Student: The target is pullulanase from Savagea, possibly just one domain of it: MEIQLKEIERIEDPTGILAGVREEVHFVVRFEDEEDELYRADGIGVRLLIHVDEQAILAHFIYETADGAILQYELDEDELQALYEHYAQNK

The starting binder is a nanobody, numbered sequentially along its chain: QVQLVESGGGLVQAGGSLRLSCAASGFTFYISITRWYRQAPGKEREWVAAISSSGGSTYYADSVKGRFTISRDNAKNTVYLQMNSLKPEDTAVYYCNVVAWGPDGGYYEYWGQGTQVTVSA

A model of the two together, with the target as the first chain:
């Protein structure tokens, strides 16, 4: 899995309801197995919602970079952990 | 609830320009990505452009690259689509679309009502 970090953004909670600081992280991810359902030659988009203080991924979605369509698939725990580690090294 | 209001559509001659706006209000958490779609009569809705919440990443369909520019004004919670060198085939209803994070950690998709763009030969 090739990982490209595109963007990290601190999220401000205008309601004041959510505990802790959140960040949104944008990756482009390319799977190496061309038979993978998530394989795209130019990769797919992944956005993570991170709870900074708990060091946890709260949510994610994946989408087609070509047209912005949200994909109804989820990454597995190993894939999410790899993304988190990449984020943590670059924040 | 998030409400999306598009504006800036109208009638323009080919070669002309229009600037569309998408104003977001009433959202309960954070907008992740804002997109523009369009739908011509008798055709399927097609994606046009997208911009990240920070404005750091922008994306365009091949049919509009070099002619359209998406941008945002964070102070106004508004995303713009600057459309230059308009062609009759750009005639469509243009829709704003937002993906936002919810307070429970989910994500939600919202659509505006659309604004008509008509490009005359």
């Amino acid at each position: 899995m090739e990982i490209q970090l595109k963007e990290i953004e601190r999220i401000e909670d205008p309601t004041g309801i959510l505990a802790g600081v959140r960040e949104e992280v944008h990756f482009v991810v390319r799977f190496e197995d061309e038979e993978d359902e998530l394989y795209r030659a130019d990769g797919i988009g992944v956005r993570l919602l991170i709870h900074v203080d708990e060091q946890a991924i709260l949510a994610h979605f994946i989408y087609e970079t070509a047209d912005g369509a949200i994909l109804q698939y989820e990454l597995d725990e190993d894939e999410l952990q790899a993304l988190y580690e990449h984020y943590a090294q670059n924040k | 609830q998030v409400q999306l209001v598009e504006s800036g559509g109208g009638l323009v001659q080919a070669g002309g320009s229009l600037r569309l706006s998408c104003a977001a209000s009433g959202f309960t958490f954070y907008i992740s990505i804002t997109r523009w779609y369009r739908q011509a009569p008798g055709k399927e809705r097609e994606w046009v452009a997208a911009i990240s919440s920070s404005g750091g990443s922008t994306y365009y369909a091949d049919s509009v690259k070099g002619r359209f520019t998406i941008s945002r004004d964070n102070a106004k919670n508004t995303v713009y689509l600057q459309m230059n060198s308009l062609k009759p085939e750009d005639t469509a209803v243009y829709y704003c679309n937002v993906v936002a994070w919810g307070p429970d950690g989910g994500y939600y998709e919202y659509w505006g009502q659309g604004t008509q763009v008509t490009v005359s030969a």

How does it sit?

Tutor: The structures and binding effects here all come from computation, not experiment. The nanobody lies across the target's strands and neighboring loops. In CDR3, W101 nestles among target R47, L48, L49, A59, H60 and F61 and hydrogen-bonds to E24, while V99 and Y107 rest on target F61 and I70. In CDR1, F29 meets target L18, and Y30 covers target I11, D13 and P14. Binder S32, R35, S54 and Y59 hydrogen-bond to target E24, the G68 backbone, E7 and H26, respectively.

Student: Is the S52->K variant worth synthesizing for tighter binding?

Tutor: No, it's predicted to bind worse. S52, in CDR2, only grazes target E7 and R47, and with lysine there is no reliable pose. A long, positive side chain may fit poorly so near that arginine.

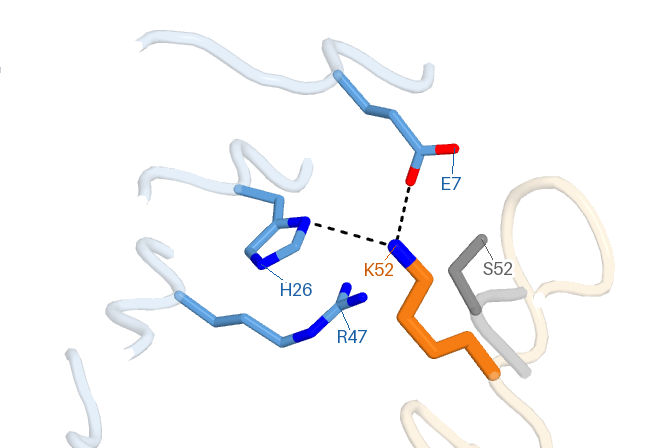
S52->K beside target E7, H26 and R47, with the old side chain gray, the new one orange and target residues blue. The close-ups each come from a single predicted structure, whose polar contacts are dashed; the discussion ignores those that don't recur across predictions.

Student: Is binding lost with W101->R?

Tutor: Yes, predicted binding declines, and the binder no longer docks convincingly. Arginine might pair with target E24, but probably can't replace the broad ring lying against L49, A59 and F61.

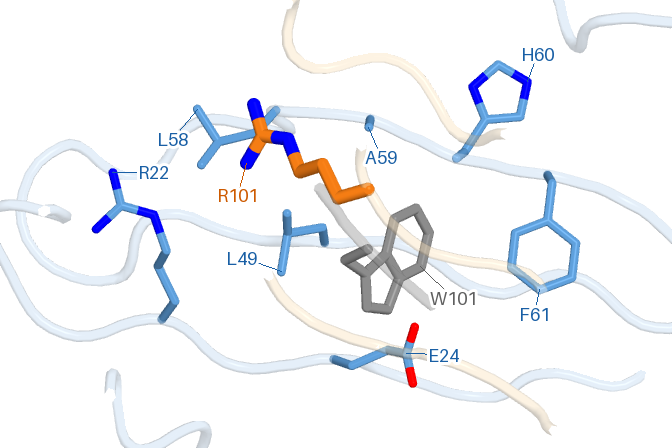
W101->R with target E24, L49, A59, H60 and F61.

Student: Rate Y59->Q + V99->H: helps, hurts, or neutral?

Tutor: It hurts in the prediction, leaving no trustworthy pose. The pair alters CDR2's hydrogen bond to target H26 and puts a polar ring by the hydrophobic F61 and I70. Either could be responsible.

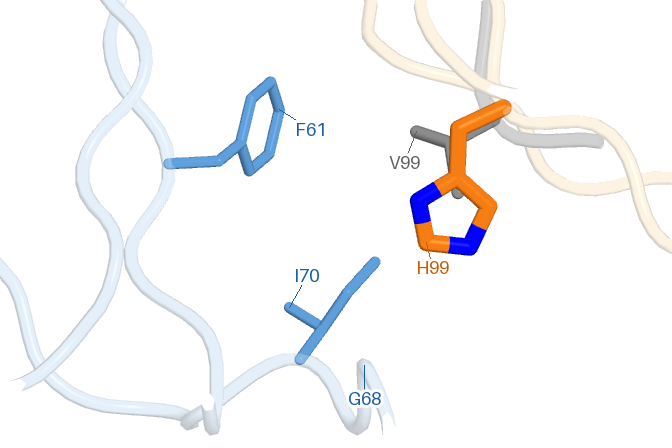
V99->H with target F61, G68 and I70.

Student: Does S53->F + S57->D make this a weaker binder?

Tutor: Not weaker, just about equivalent as modelled. Both CDR2 serines make only glancing contact. F53 now leans on target E9, and D57 gains a salt bridge to target R47 and a hydrogen bond to H26. But D57 also approaches the negative E7, so attraction and repulsion may cancel. The starting design remains the current lead.

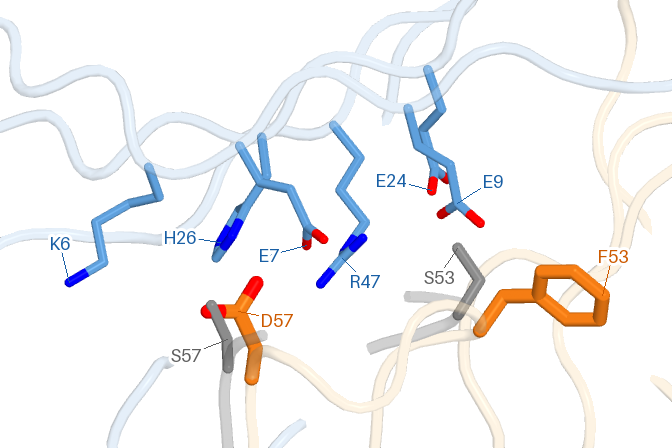
S53->F + S57->D with target E7, E9, E24, H26 and R47.

Student: Is the G106->T variant a weaker or stronger partner?

Tutor: Much stronger, the prediction says, and it becomes the current lead. The glycine has no lasting contact, and threonine merely brushes target A59. Elsewhere, binder S52 gains a hydrogen bond to target E9, while W101 loses its bond to E24. These contacts hardly explain so large a gain; perhaps threonine restrains the flexible CDR3.

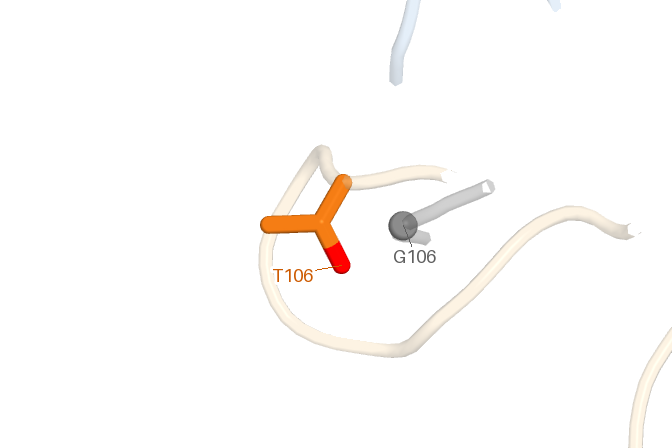
G106->T, with no target residue close enough to be drawn.

Student: On that background, is Y30->I worth making?

Tutor: Probably not; predicted binding looks unchanged, so the current lead stays. Isoleucine keeps target I11 and L18 but gives up E12, D13, P14 and R22. Meanwhile, binder S57 and W101 gain hydrogen bonds to target E9 and E24. The tyrosine's wide footprint seems dispensable.

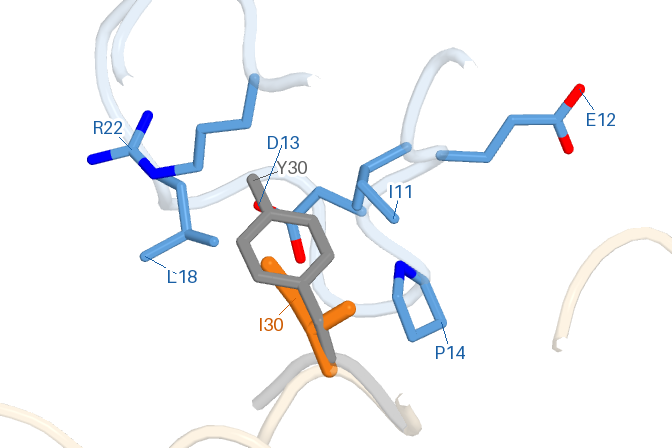
Y30->I with target I11, E12, D13, P14, L18 and R22.

Student: Is binding lost with F29->M + I33->L + Y107->F?

Tutor: Yes, it's expected to decline. M29 loses a faint contact with target P14, L33 presses more closely on target R47 and F61, and F107 keeps the tyrosine's partners. Elsewhere, binder Y59 loses a hydrogen bond to target E7, and W101 loses L48 though regaining its bond to E24. No single mutation can be blamed.

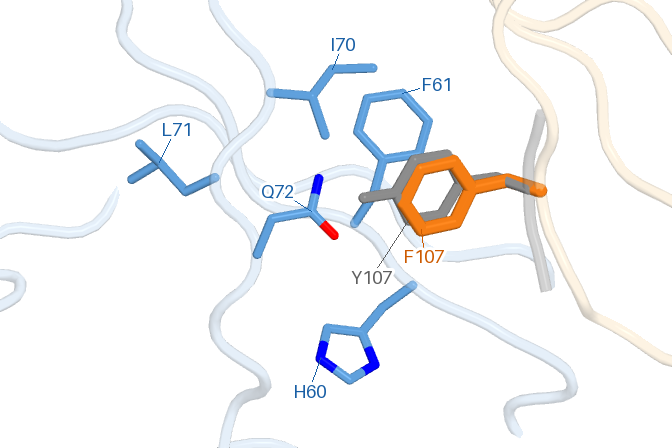
Y107->F with target H60, F61 and I70.

Student: How would you rate F29->M + D104->P?

Tutor: It helps, by the prediction, and both mutations join the current lead. M29 skims target P14 as phenylalanine does. P104 just reaches target L58, where aspartate has no stable contact, and neighboring G105 gains a backbone-to-backbone hydrogen bond with L58. W101 also recovers its bond to target E24. Proline may hold CDR3 in a useful shape, but its effect isn't separated from methionine's.

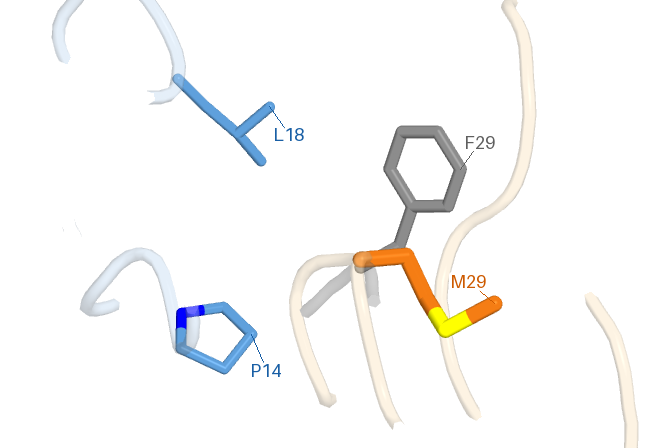
F29->M with target P14 and L18.

Student: Might W101->I make this a weaker binder?

Tutor: Yes, far weaker in the model, with no dependable pose. Isoleucine is hydrophobic, but it is smaller and its side chain can't hydrogen-bond to target E24. Greasiness alone apparently can't substitute for the large, flat ring.

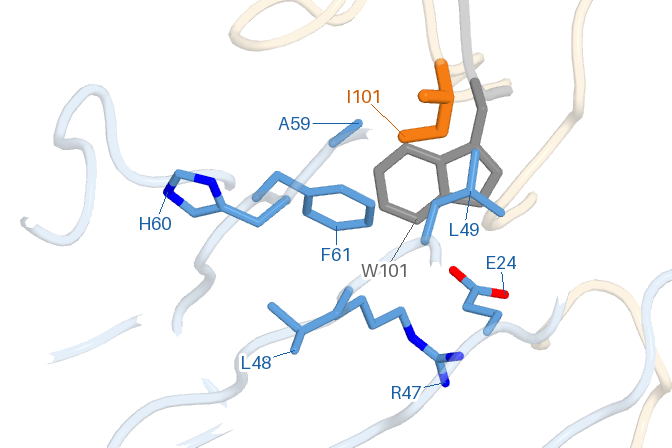
W101->I with target E24, R47, L48, L49, A59, H60 and F61.

Student: Is Y30->S + S53->G + Y107->F a weaker or stronger partner?

Tutor: Stronger, it appears from the prediction, and the current lead takes all three. S30 gives up much of the tyrosine's footprint, but keeps target I11 and hydrogen-bonds to the E12 backbone. G53 drops serine's contact with I11, and F107 still covers target F61 and I70. Binder S57 gains a backbone hydrogen bond to target E9, and Y59 adds packing on E7 and a bond to R47. Smaller residues may let CDR2 settle closer, though the credit belongs to the set.

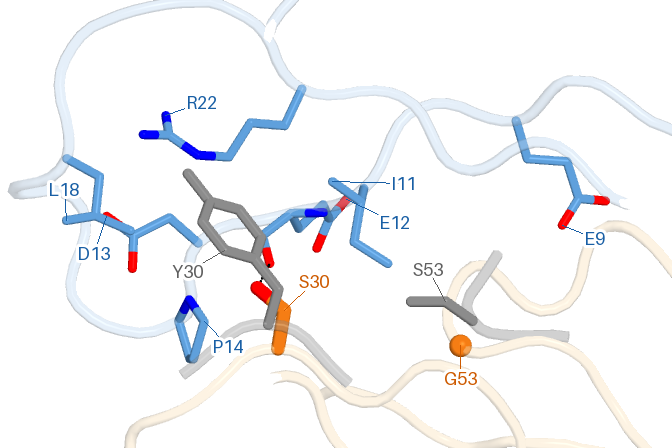
Y30->S + S53->G with target E9, I11, E12, D13, P14, L18 and R22.

Student: Would I31->Y be worth synthesizing?

Tutor: No, it's predicted to bind far worse. Either residue at this CDR1 position scarcely reaches target I11, but with tyrosine the binder shifts. S30 leaves target I11, and S57 loses its packing on E7 and backbone bond to E9. The added bulk may disturb how the loops sit.

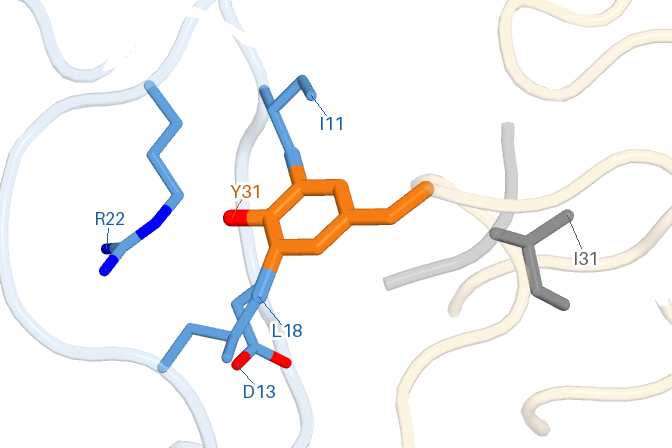
I31->Y with target I11, D13, L18 and R22.

Student: Do we lose binding with S32->N?

Tutor: Yes, computed binding falls sharply. Serine hydrogen-bonds to target E24 and lies against F61; asparagine does neither. Binder S30 also loses its hold on target I11 and E12, and new contacts elsewhere don't compensate. This spot seems to suit a small hydroxyl side chain.

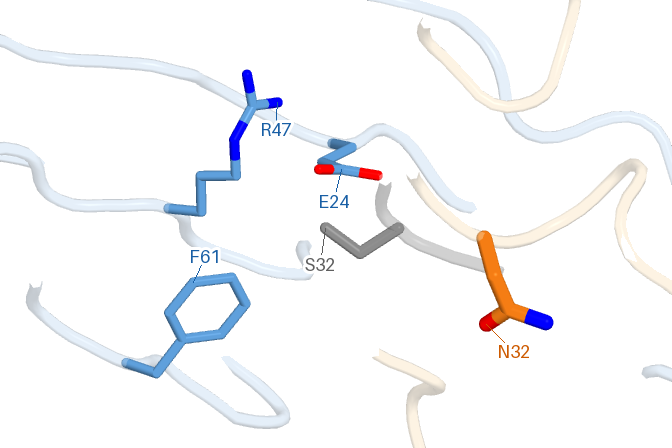
S32->N with target E24, R47 and F61.

Student: Rate S54->K + T106->I.

Tutor: It hurts badly in the prediction. K54 trades serine's hydrogen bond to target E9 for packing there and a salt bridge to E12, while I106 brushes target A59 much as threonine does. Binder S57 loses its E7 packing and backbone bond to E9, though other bonds form nearby. Either mutation could be the cause, and a new salt bridge guarantees nothing.

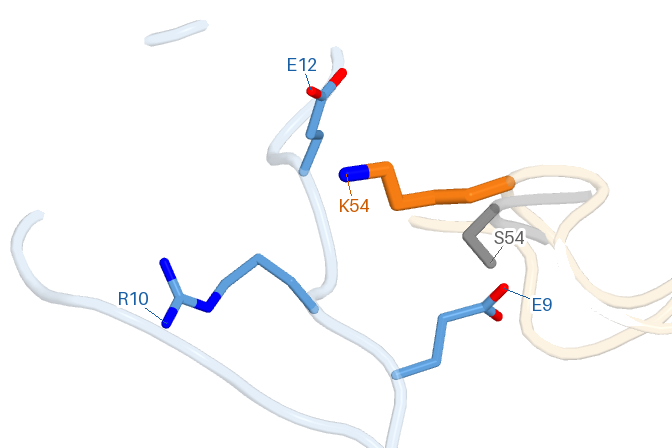
S54->K with target E9, R10 and E12.

Student: I wonder whether S30->E + I31->K + S57->T weakens the binder.

Tutor: Yes, it's modelled as far weaker, without a credible pose. Glutamate brings negative charge near target E12 and D13, lysine replaces a hydrophobic neighbor of I11, and threonine adds a branch where serine fits against E7 and E9. Any of these might contribute.

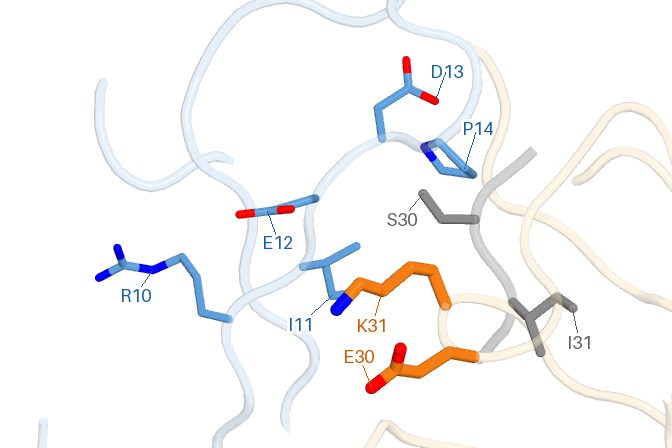
S30->E + I31->K with target R10, I11, E12, D13 and P14.

Student: Is I31->L + I33->L + P104->F weaker or stronger?

Tutor: Much weaker, as computed. L31 grazes target E24 as well as I11, L33 moves onto target R47, and F104 loses proline's light touch on L58. Such small contact changes don't explain the drop. Altered loop shape might, and I33->L has now appeared in two losing combinations, though never alone.

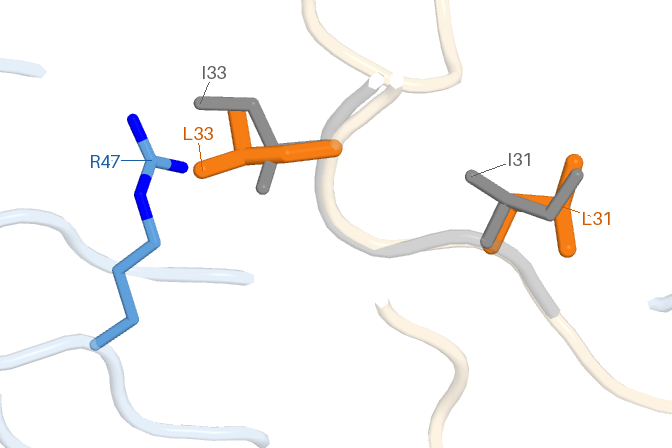
I31->L + I33->L with target R47.

Student: Is Y59->F worth making for tighter binding?

Tutor: No, expected binding is far worse. Tyrosine hydrogen-bonds to target E7, H26 and R47 and packs against E7 and H26. Phenylalanine lacks only the hydroxyl, yet holds no lasting contact, and binder S30 and S57 lose contacts too. That hydroxyl probably anchors CDR2 on this polar patch.

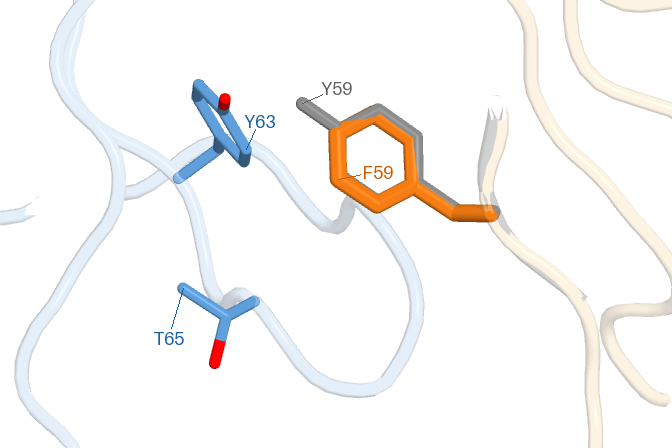
Y59->F with target Y63 and T65, the old binder laid onto the new pose.

Student: Is binding lost with F107->E?

Tutor: Yes, predicted binding drops steeply, and no clear pose emerges. Tyrosine and phenylalanine both cover target F61 and I70 from here, whereas glutamate would put a charge against that hydrophobic surface.

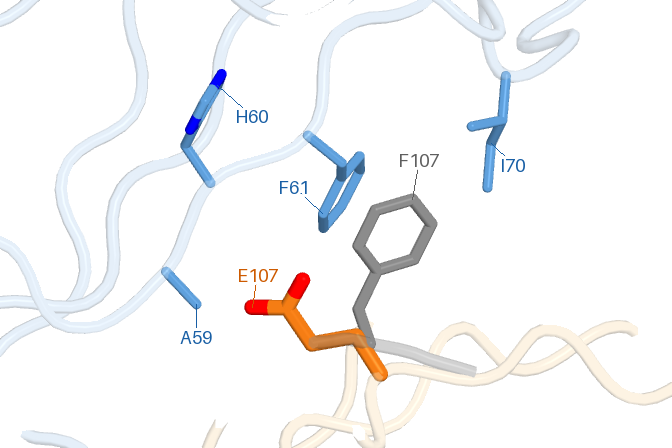
F107->E with target A59, H60, F61 and I70, the variant laid onto the earlier design's pose.

Student: Does Y59->V + W101->D help, hurt, or do neither?

Tutor: It's predicted to hurt severely, with no settled pose. Valine can't make the tyrosine's hydrogen bonds, and aspartate replaces the tryptophan ring with a small negative group near target E24. The effects aren't separated, but both positions also fare badly when mutated alone.

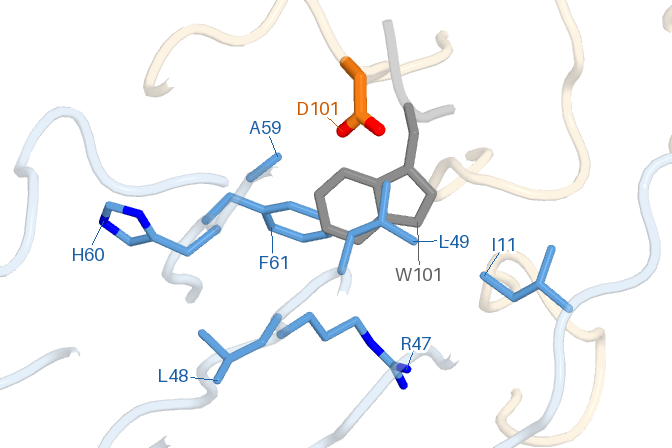
W101->D with target R47, L48, L49, A59, H60 and F61.

Student: Which design comes out best?

Tutor: The current lead, carrying F29->M + Y30->S + S53->G + D104->P + G106->T + Y107->F. It has a confidently modelled interface and is predicted to bind far better than the start. Its sequence is: QVQLVESGGGLVQAGGSLRLSCAASGFTMSISITRWYRQAPGKEREWVAAISGSGGSTYYADSVKGRFTISRDNAKNTVYLQMNSLKPEDTAVYYCNVVAWGPPGTFYEYWGQGTQVTVSA

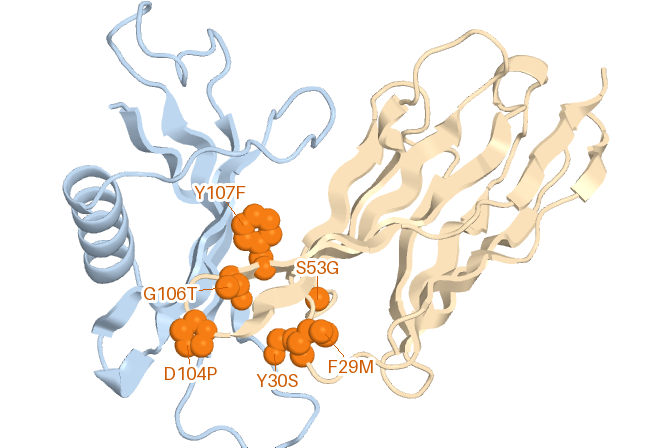
The whole final complex, with the target pale blue, the binder pale orange and side chains that differ from the start as orange spheres.

Student: So what does this target want from a binder?

Tutor: The predictions favor an aromatic core: tryptophan at binder 101, spanning target R47 to L49 and A59 to F61, and an aromatic ring at 107 over target F61 and I70, with V99 alongside. They favor tyrosine at 59, its hydroxyl among target E7, H26 and R47, and small polar residues around the core: S32 for target E24, and S52, S54 and S57 for target E9. Binder R35 and Y37 add bonds to the target backbone at G68 and D67.

In CDR3, threonine is favored over glycine at 106 despite little contact. P104, S30 and G53 also feature, though their support comes only from combinations. The predictions argue against replacing W101, removing Y59's hydroxyl, putting glutamate at 107, or enlarging positions 31, 32 and 52. They also warn against adding charges simply because an opposite charge lies nearby.